Mutations in a minibinder against ribosomal protein uL15/eL18

The target was the large ribosomal subunit protein uL15/eL18 domain-containing protein from Ferroplasma.

Target sequence: MSIKVERKTSVHLIDVINNLLERSRESQSSFWRDIASRLNSSRNHYANVNLGKLDRYVSEGETVVIPGNLLSSGILHKKIRISALKASDKAKAKLAESGSEFIELKDLANENPKGTNLKIIK

Starting binder sequence: DDLKEIIANLVDGGYEDDYEVLVYKYNMVFKFREETKDPKDKAFYQKQLNKLEPKIKKAYEELEKENQ

Folding the sequences together gives this model.
């Protein structure tokens, strides 16, 4: 029987999960608790979303939550706000060039504790 | 409820968590215990803290060995 090596939990991941759970409890809304639960599961279930997918599926001015990673492939022509567990440096640079914004999950949850009008992209 | 389920999974999971992660988990659960007024919830969180204590001690001892 071979032994699988699993990735260690990071302080960043735990910090995000803790903040989302606190906002969910305070707001009595399940939105951020659901995101936290997904991030607390196996990492092979994380979303991996490229900018090109966002351009196809998201409308101008929307705010997007990715339960996982924002990747840099493709071009985003729309001006949106995007939140994810992680974003590559190249993805962040492309967002800045297009006038879009990357926001940390815990900061978005502080601003919008109930998760109203947030679009989840997986 | 699902908050306690998430916390239990965090405490029981975490393969090869290092000292820093375990201490963060401890402080997180400690805060939830202090914030609730429900005695049953306090007891649940205390049980989770009790599970973390030996893991933290073991991780600290291994950290000390690596620094020698």
């Amino acid at each position: 029987m071979s032994i699988k090596v699993e990735r260690k939990t990071s302080v960043h991941l735990i910090d995000v999960i803790n903040n989302l759970l606190e906002r969910s409890r305070e707001s009595q809304s399940s939105f951020w608790r659901d995101i936290a639960s997904r991030l607390n599961s196996s990492r092979n279930h994380y979303a991996n979303v490229n900018l090109g997918k966002l351009d196809r599926y998201v409308s101008e001015g929307e705010t997007v939550v990715i339960p996982g990673n924002l990747l840099s492939s493709g071009i985003l022509h729309k001006k949106i706000r995007i939140s994810a567990l992680k974003a590559s440096d190249k993805a962040k640079a492309k967002l800045a060039e297009s006038g879009s914004e990357f926001i940390e999950l815990k900061d978005l949850a502080n601003e919008n504790p109930k998760g109203t009008n947030l679009k989840i992209i997986k | 409820d699902d908050l306690k389920e998430i916390i239990a999974n965090l405490v029981d999971g975490g393969y090869e968590d290092d000292y820093e992660v375990l201490v963060y988990k401890y402080n997180m659960v400690f805060k939830f215990r202090e914030e609730t007024k429900d005695p049953k919830d306090k007891a649940f969180y205390q049980k989770q803290l009790n599970k973390l204590e030996p893991k933290i001690k073991k991780a600290y001892e291994e950290l000390e060995k690596e620094n020698q």

All structures and binding effects described here were computed, and none was measured.

The first candidate combined Y24W and M28I in the binder's second helix. Tyr24 had rested against the target's Ile14, Asp15 and Asn18, hydrogen bonding to Asp15, while Met28 had touched the same Ile14 and Asn18. The pair scored below the starting design, which remained the reference, the best design so far. The binder could not be placed reliably, so either the bulkier ring or the branched isoleucine might have fitted poorly.

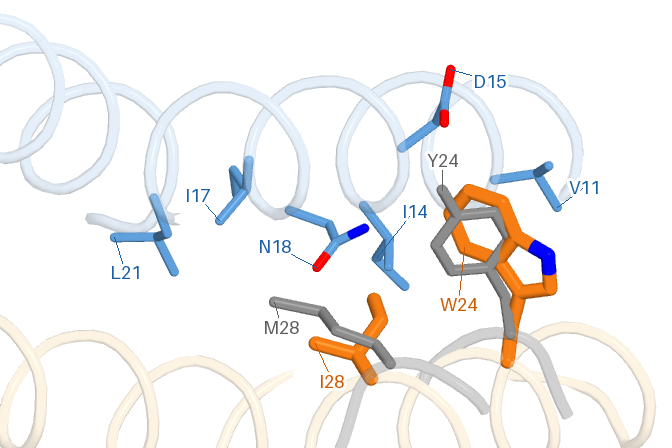
Y24W and M28I near target Ile14, Asp15 and Asn18, with old side chains gray, new ones orange and target residues blue. These views use one predicted model apiece and draw its polar contacts as dashes; the description keeps to bonds found in a majority of the models.

Y24K replaced that same tyrosine, the partner of target Asp15, on its own. The modelled interface improved, and this candidate became the reference. Lys24 kept contact with target Ile14 and formed a salt bridge with Asp15, suggesting that a hydrocarbon stem with a positive tip suited this patch. Elsewhere, binder Asp17 and Asp18 engaged target Thr9 and Lys8, respectively, although binder Asp2 lost its salt bridge to target Arg33.

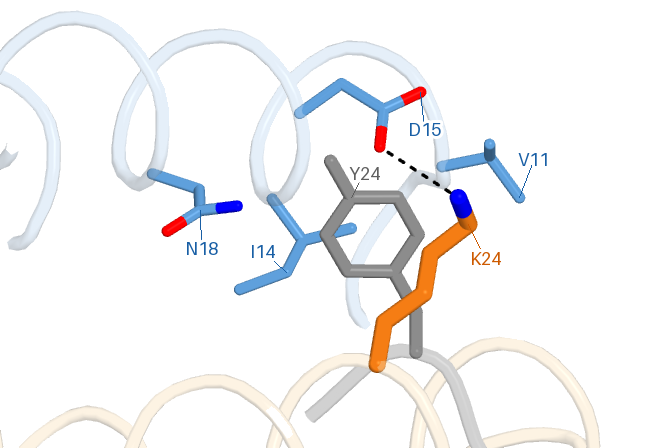
Y24K beside target Val11, Ile14, Asp15 and Asn18.

D17L and E20F exchanged two acidic binder residues for hydrophobic ones. Asp17, in the loop between the first two helices, had hydrogen bonded to the backbone and side chain of target Thr9, while Glu20 in helix 2 had only grazed target Val11. The candidate was far inferior by the score, and no dependable binding geometry emerged. Leucine could not have made those hydrogen bonds, a plausible cause, though the phenylalanine may also have contributed.

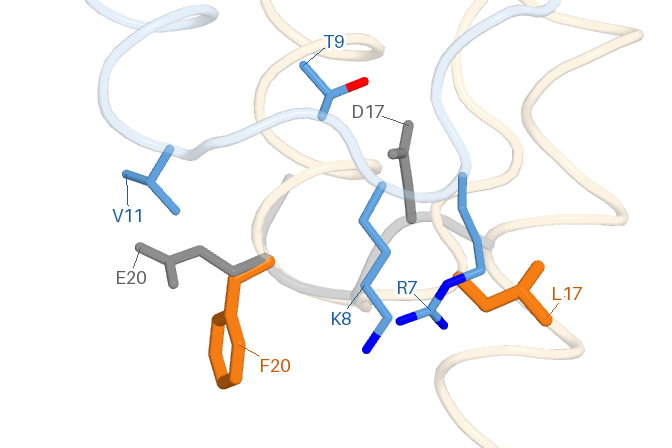
D17L and E20F superimposed on the reference pose, near target Thr9 and Val11.

In helix 1, L3F enlarged a leucine that had leaned on target Leu21. The score was essentially unchanged, and the leucine stayed. Phe3 reached target Arg25 and Arg33 as well as Leu21, but other binder residues lost hydrogen bonds to target Asn40 and Thr9, perhaps cancelling the gain.

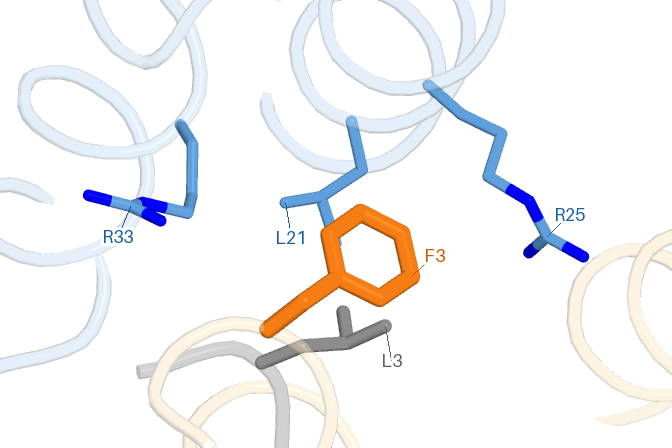
L3F with target Leu21, Arg25 and Arg33.

G13Q put a side chain on a loop glycine that had just brushed target Thr9. It was predicted to weaken binding greatly, and the binder's placement became uncertain. So slight a contact did not explain this; the loop may have needed glycine's small size or backbone freedom.

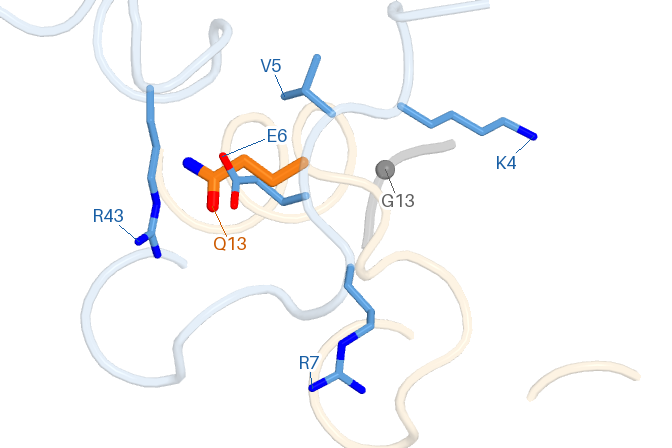
G13Q overlaid on the reference pose, near target Val5, Glu6 and Arg7.

Further along the loop, D18I removed the aspartate paired with target Lys8. This candidate scored far below the reference and had no well-defined docking position. Losing the salt bridge need not have been the cause, since a branched hydrophobic residue might itself have disturbed the loop.

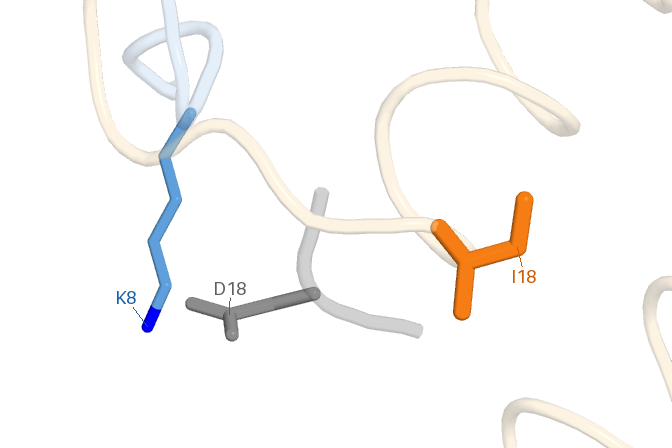
D18I laid onto the reference pose beside target Lys8.

The next candidate joined L3Y and D18P, changing the binder's contacts with target Leu21 and Lys8, respectively. It was superior by the score, and both mutations were carried forward. Tyr3 lay against target Leu21, Ser24, Arg25 and Arg33, hydrogen bonding to the Ser24 side chain and the backbone of Ser24 and Arg25. Binder Asp1 and Asp2 gained salt bridges to target Arg25 and Arg33, while Pro18 gave up the Lys8 pairing and only skimmed target Thr9. The tyrosine's hydroxyl, absent from phenylalanine, offered an attractive explanation, but proline might also have helped by stiffening the loop.

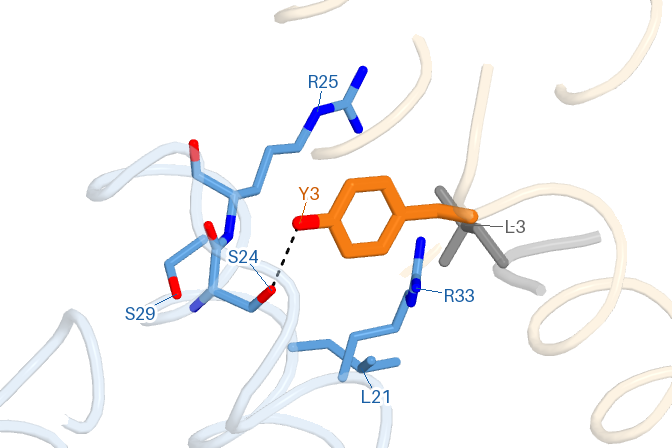
L3Y among target Leu21, Ser24, Arg25 and Arg33.

K31N removed a helix 2 lysine that had formed a salt bridge with target Glu22. The mutation was predicted to be harmless but offered no advantage, and it was not kept. Asn31 made only marginal contact with target Arg25, so the original charge pair apparently contributed little.

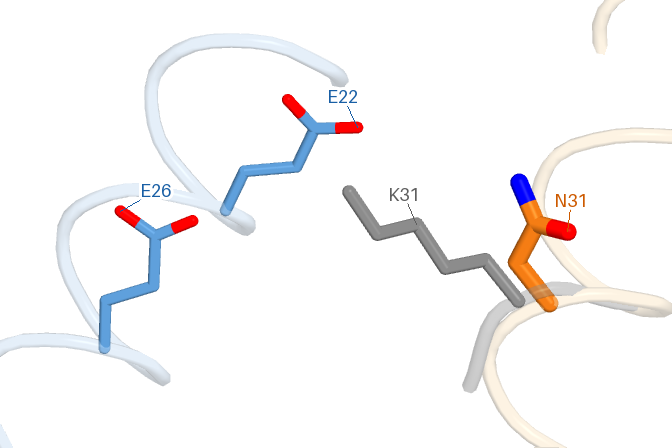
K31N opposite target Glu22 and Glu26.

Y3L and F32Y changed two binder rings that had both touched target Leu21 and Arg25, with Tyr3 also supplying its hydrogen bonds. The modelled interface deteriorated sharply. Of those target residues, Leu3 retained only Leu21, and Tyr32, in helix 2, only Arg25. The vanished hydrogen bonds probably mattered, although the effects of the two mutations could not be separated.

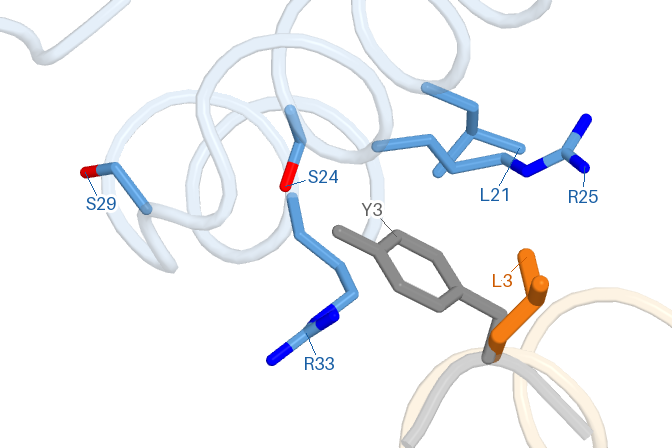
Y3L beside target Leu21, Ser24, Arg25 and Arg33.

K31M placed an uncharged chain of similar length where the binder's lysine had met target Glu22. It scored about level with the reference, which was retained. Met31 found no lasting partner on the target, again suggesting that this salt bridge was dispensable.

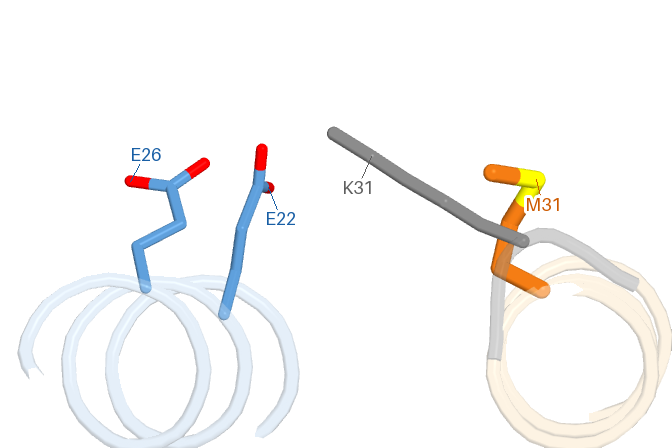
K31M near target Glu22 and Glu26.

Y3G took away the side chain that had spanned target Leu21, Ser24, Arg25 and Arg33. It was predicted to be very harmful. Glycine scarcely reached Leu21 and Arg33, the tyrosine's hydrogen bonds disappeared, and binder Asp1 lost its salt bridge to target Arg25. As a single mutation, it pointed to Tyr3 as an anchor for this end of the binder.

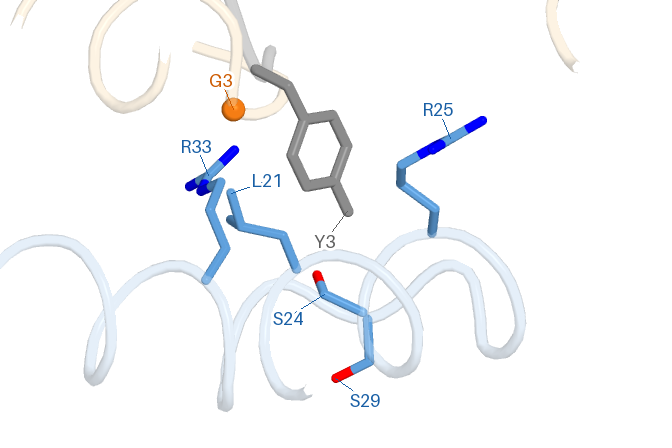
Y3G with target Leu21, Ser24, Arg25 and Arg33.

V21H and K24Y were made together in helix 2. Val21 had sat against target Thr9, Val11 and Ile14, and Lys24 had touched the latter two while pairing with target Asp15. By the score the candidate was greatly inferior, and its pose was unresolved. Histidine may have crowded the valine's site, and restoring tyrosine removed the charge facing Asp15; either could have been responsible.

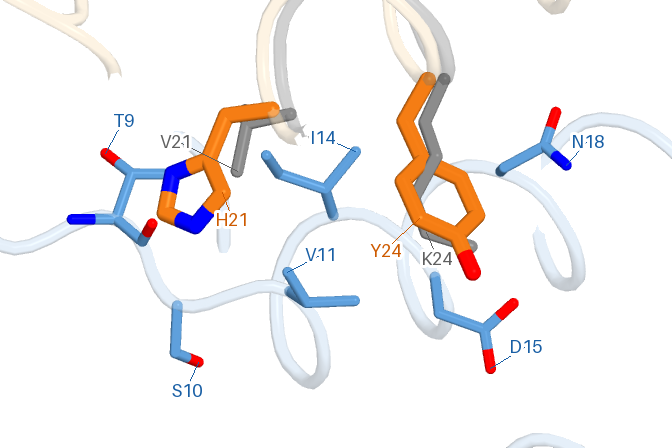
V21H and K24Y near target Thr9, Val11, Ile14 and Asp15.

K31H and F32I altered neighbouring binder residues, the lysine paired with target Glu22 and the phenylalanine lying on target Leu21 and Arg25. Together they were predicted to weaken binding. His31 held no consistent contact, and Ile32 kept Arg25 but lost Leu21. Since other replacements of binder Lys31 had been tolerated, the missing ring was the likelier cause, though histidine was not tested alone.

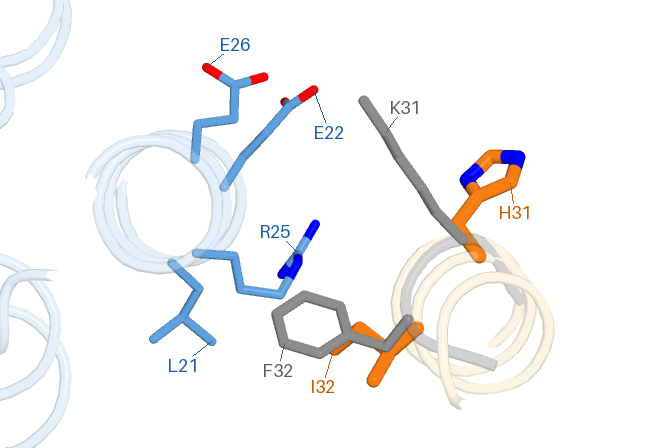
K31H and F32I facing target Leu21, Glu22 and Arg25.

Y3L was then paired with G13A, replacing the tyrosine bonded to target Ser24 and Arg25 and the loop glycine, which now lightly touched target Arg7. The result scored far below the reference. Leu3 contacted only target Leu21, and Ala13 had no stable partner. Loss of the tyrosine's network could have accounted for this, with strain in the loop a possible addition.

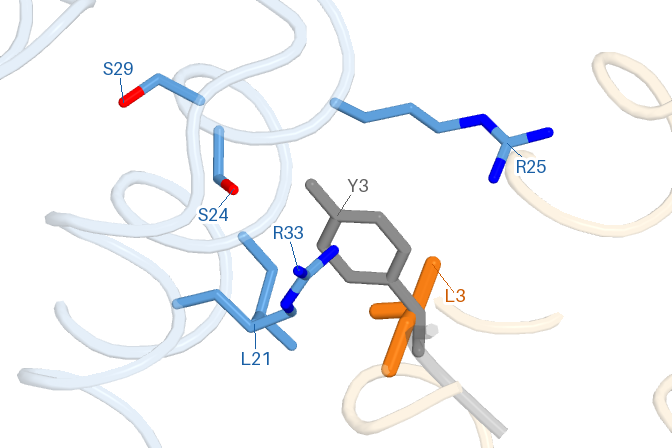
Y3L in the vicinity of target Leu21, Ser24, Arg25 and Arg33.

Y60K changed a tyrosine in helix 3 that had made no persistent contact with the target. It was predicted to strengthen binding, and the candidate became the new reference. Lys60 made no such contact either, and none changed elsewhere, so the contacts did not explain the gain. An indirect effect on the binder's fold or charge was possible.

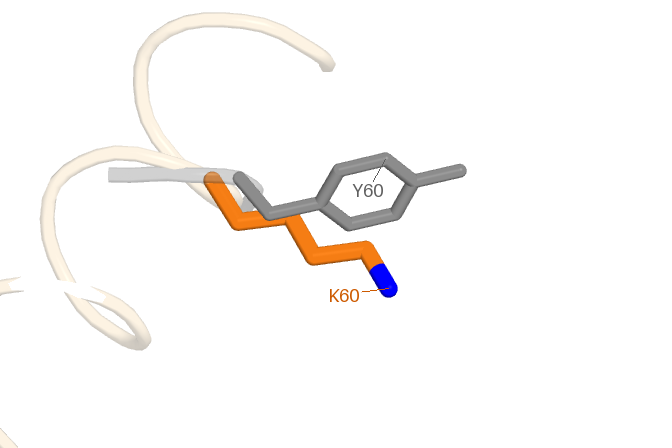
Y60K, with no target residue near enough to be drawn.

I6H and K25R involved the first and second helices. Binder Ile6 had nestled against target Leu21, Ala36 and Ser37, and binder Lys25 against target Ile14. The modelled interface deteriorated severely, leaving no trustworthy arrangement to inspect. A polar ring may have suited the isoleucine's largely hydrophobic site badly, but the larger arginine could have shared the blame.

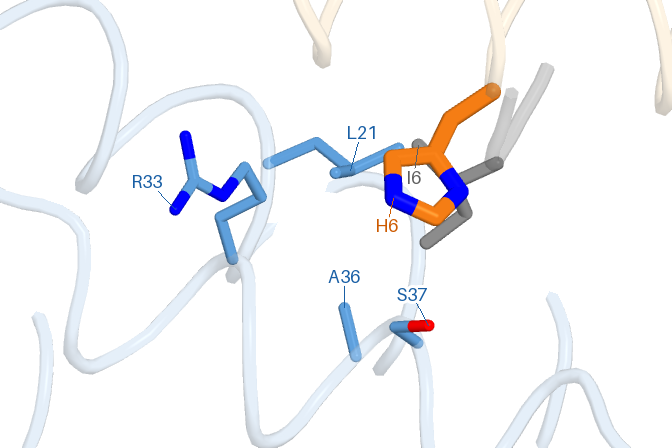
I6H beside target Leu21, Arg33, Ala36 and Ser37.

Y3R introduced a positive charge where the binder's tyrosine had contacted target Leu21, Ser24, Arg25 and Arg33. The prediction was for much weaker binding. Arg3 still touched Leu21 and Arg25, but it lost the hydrogen bonds and brought its charge close to that of Arg25. Repulsion probably compounded the loss of the ring.

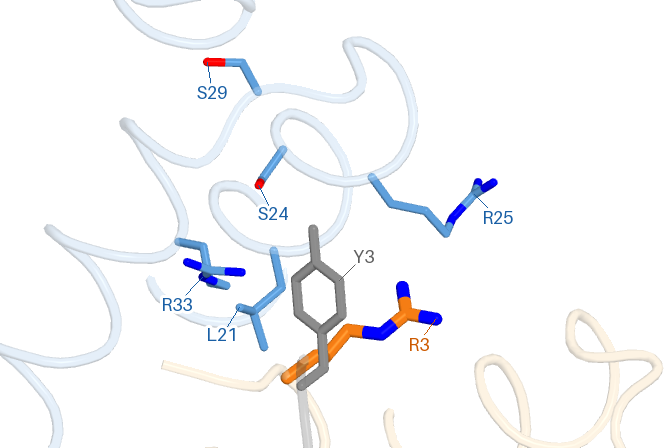
Y3R among target Leu21, Ser24, Arg25 and Arg33.

F32L, made alone, shortened the residue that had bridged target Leu21 and Arg25. It was predicted to be highly harmful. Leu32 reached only Arg25, and binder Asp1 and Asp2 lost a salt bridge to target Arg25 and a hydrogen bond to target Arg33, respectively. Tyrosine and isoleucine here had also lost Leu21, suggesting that the site preferred phenylalanine's particular shape.

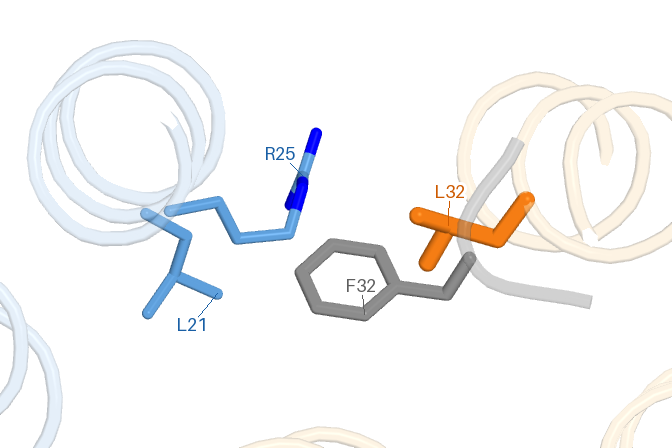
F32L next to target Leu21 and Arg25.

In the candidate carrying L10K and K24R, the old helix 1 leucine had contacted target Ile14, Ile17 and Asn40, and the old lysine had lain on Ile14 while pairing with target Asp15. It scored far below the reference and gave no convincing bound orientation. Arginine could in principle have kept the salt bridge, so a charge forced against two isoleucines was the stronger suspect, though neither mutation was isolated.

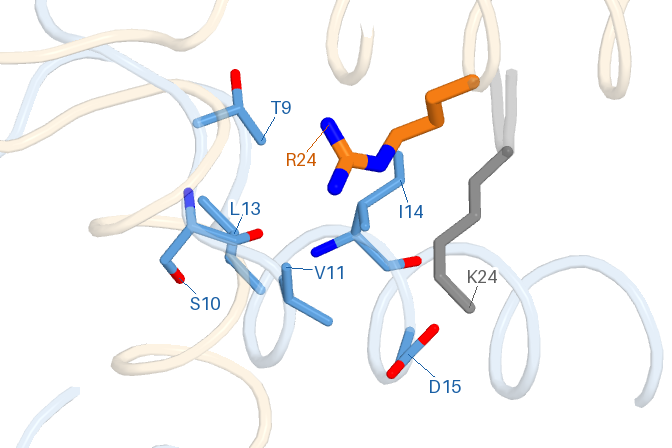
K24R superimposed on the reference pose, near target Val11, Ile14 and Asp15.

The best design overall was the Y60K candidate, which also carried Y24K, L3Y and D18P. It scored far above the starting design, and its interface was predicted with confidence.

Final binder sequence: DDYKEIIANLVDGGYEDPYEVLVKKYNMVFKFREETKDPKDKAFYQKQLNKLEPKIKKAKEELEKENQ

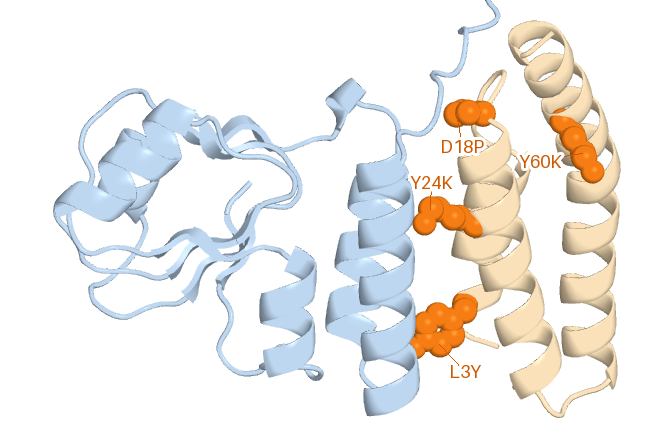
The final complex, with the target pale blue, the binder pale orange and the side chains that differ from the start as orange spheres.

Taken together, the predictions favored a binder that covered the target's Ile14 and Leu21 with hydrophobic side chains and matched the polar groups around them. Near target Leu21, that meant tyrosine at binder position 3, hydrogen bonding to target Ser24 and Arg25, and phenylalanine at position 32. Near target Ile14, it meant lysine at binder position 24, paired with target Asp15. The binder's Ile6, Leu10 and Val21 supplied aliphatic packing, and its Asp17 hydrogen bonded to target Thr9, although these four were changed only in double mutants.

The predictions also favored keeping glycine at binder position 13 and, for unclear reasons, placing lysine at 60, while position 31 tolerated the loss of its salt bridge. They disfavored glycine or arginine at position 3, leucine at 32, and isoleucine at 18, where proline was accepted alongside L3Y. More tentatively, they argued against polar or charged replacements for the binder's aliphatic contact residues.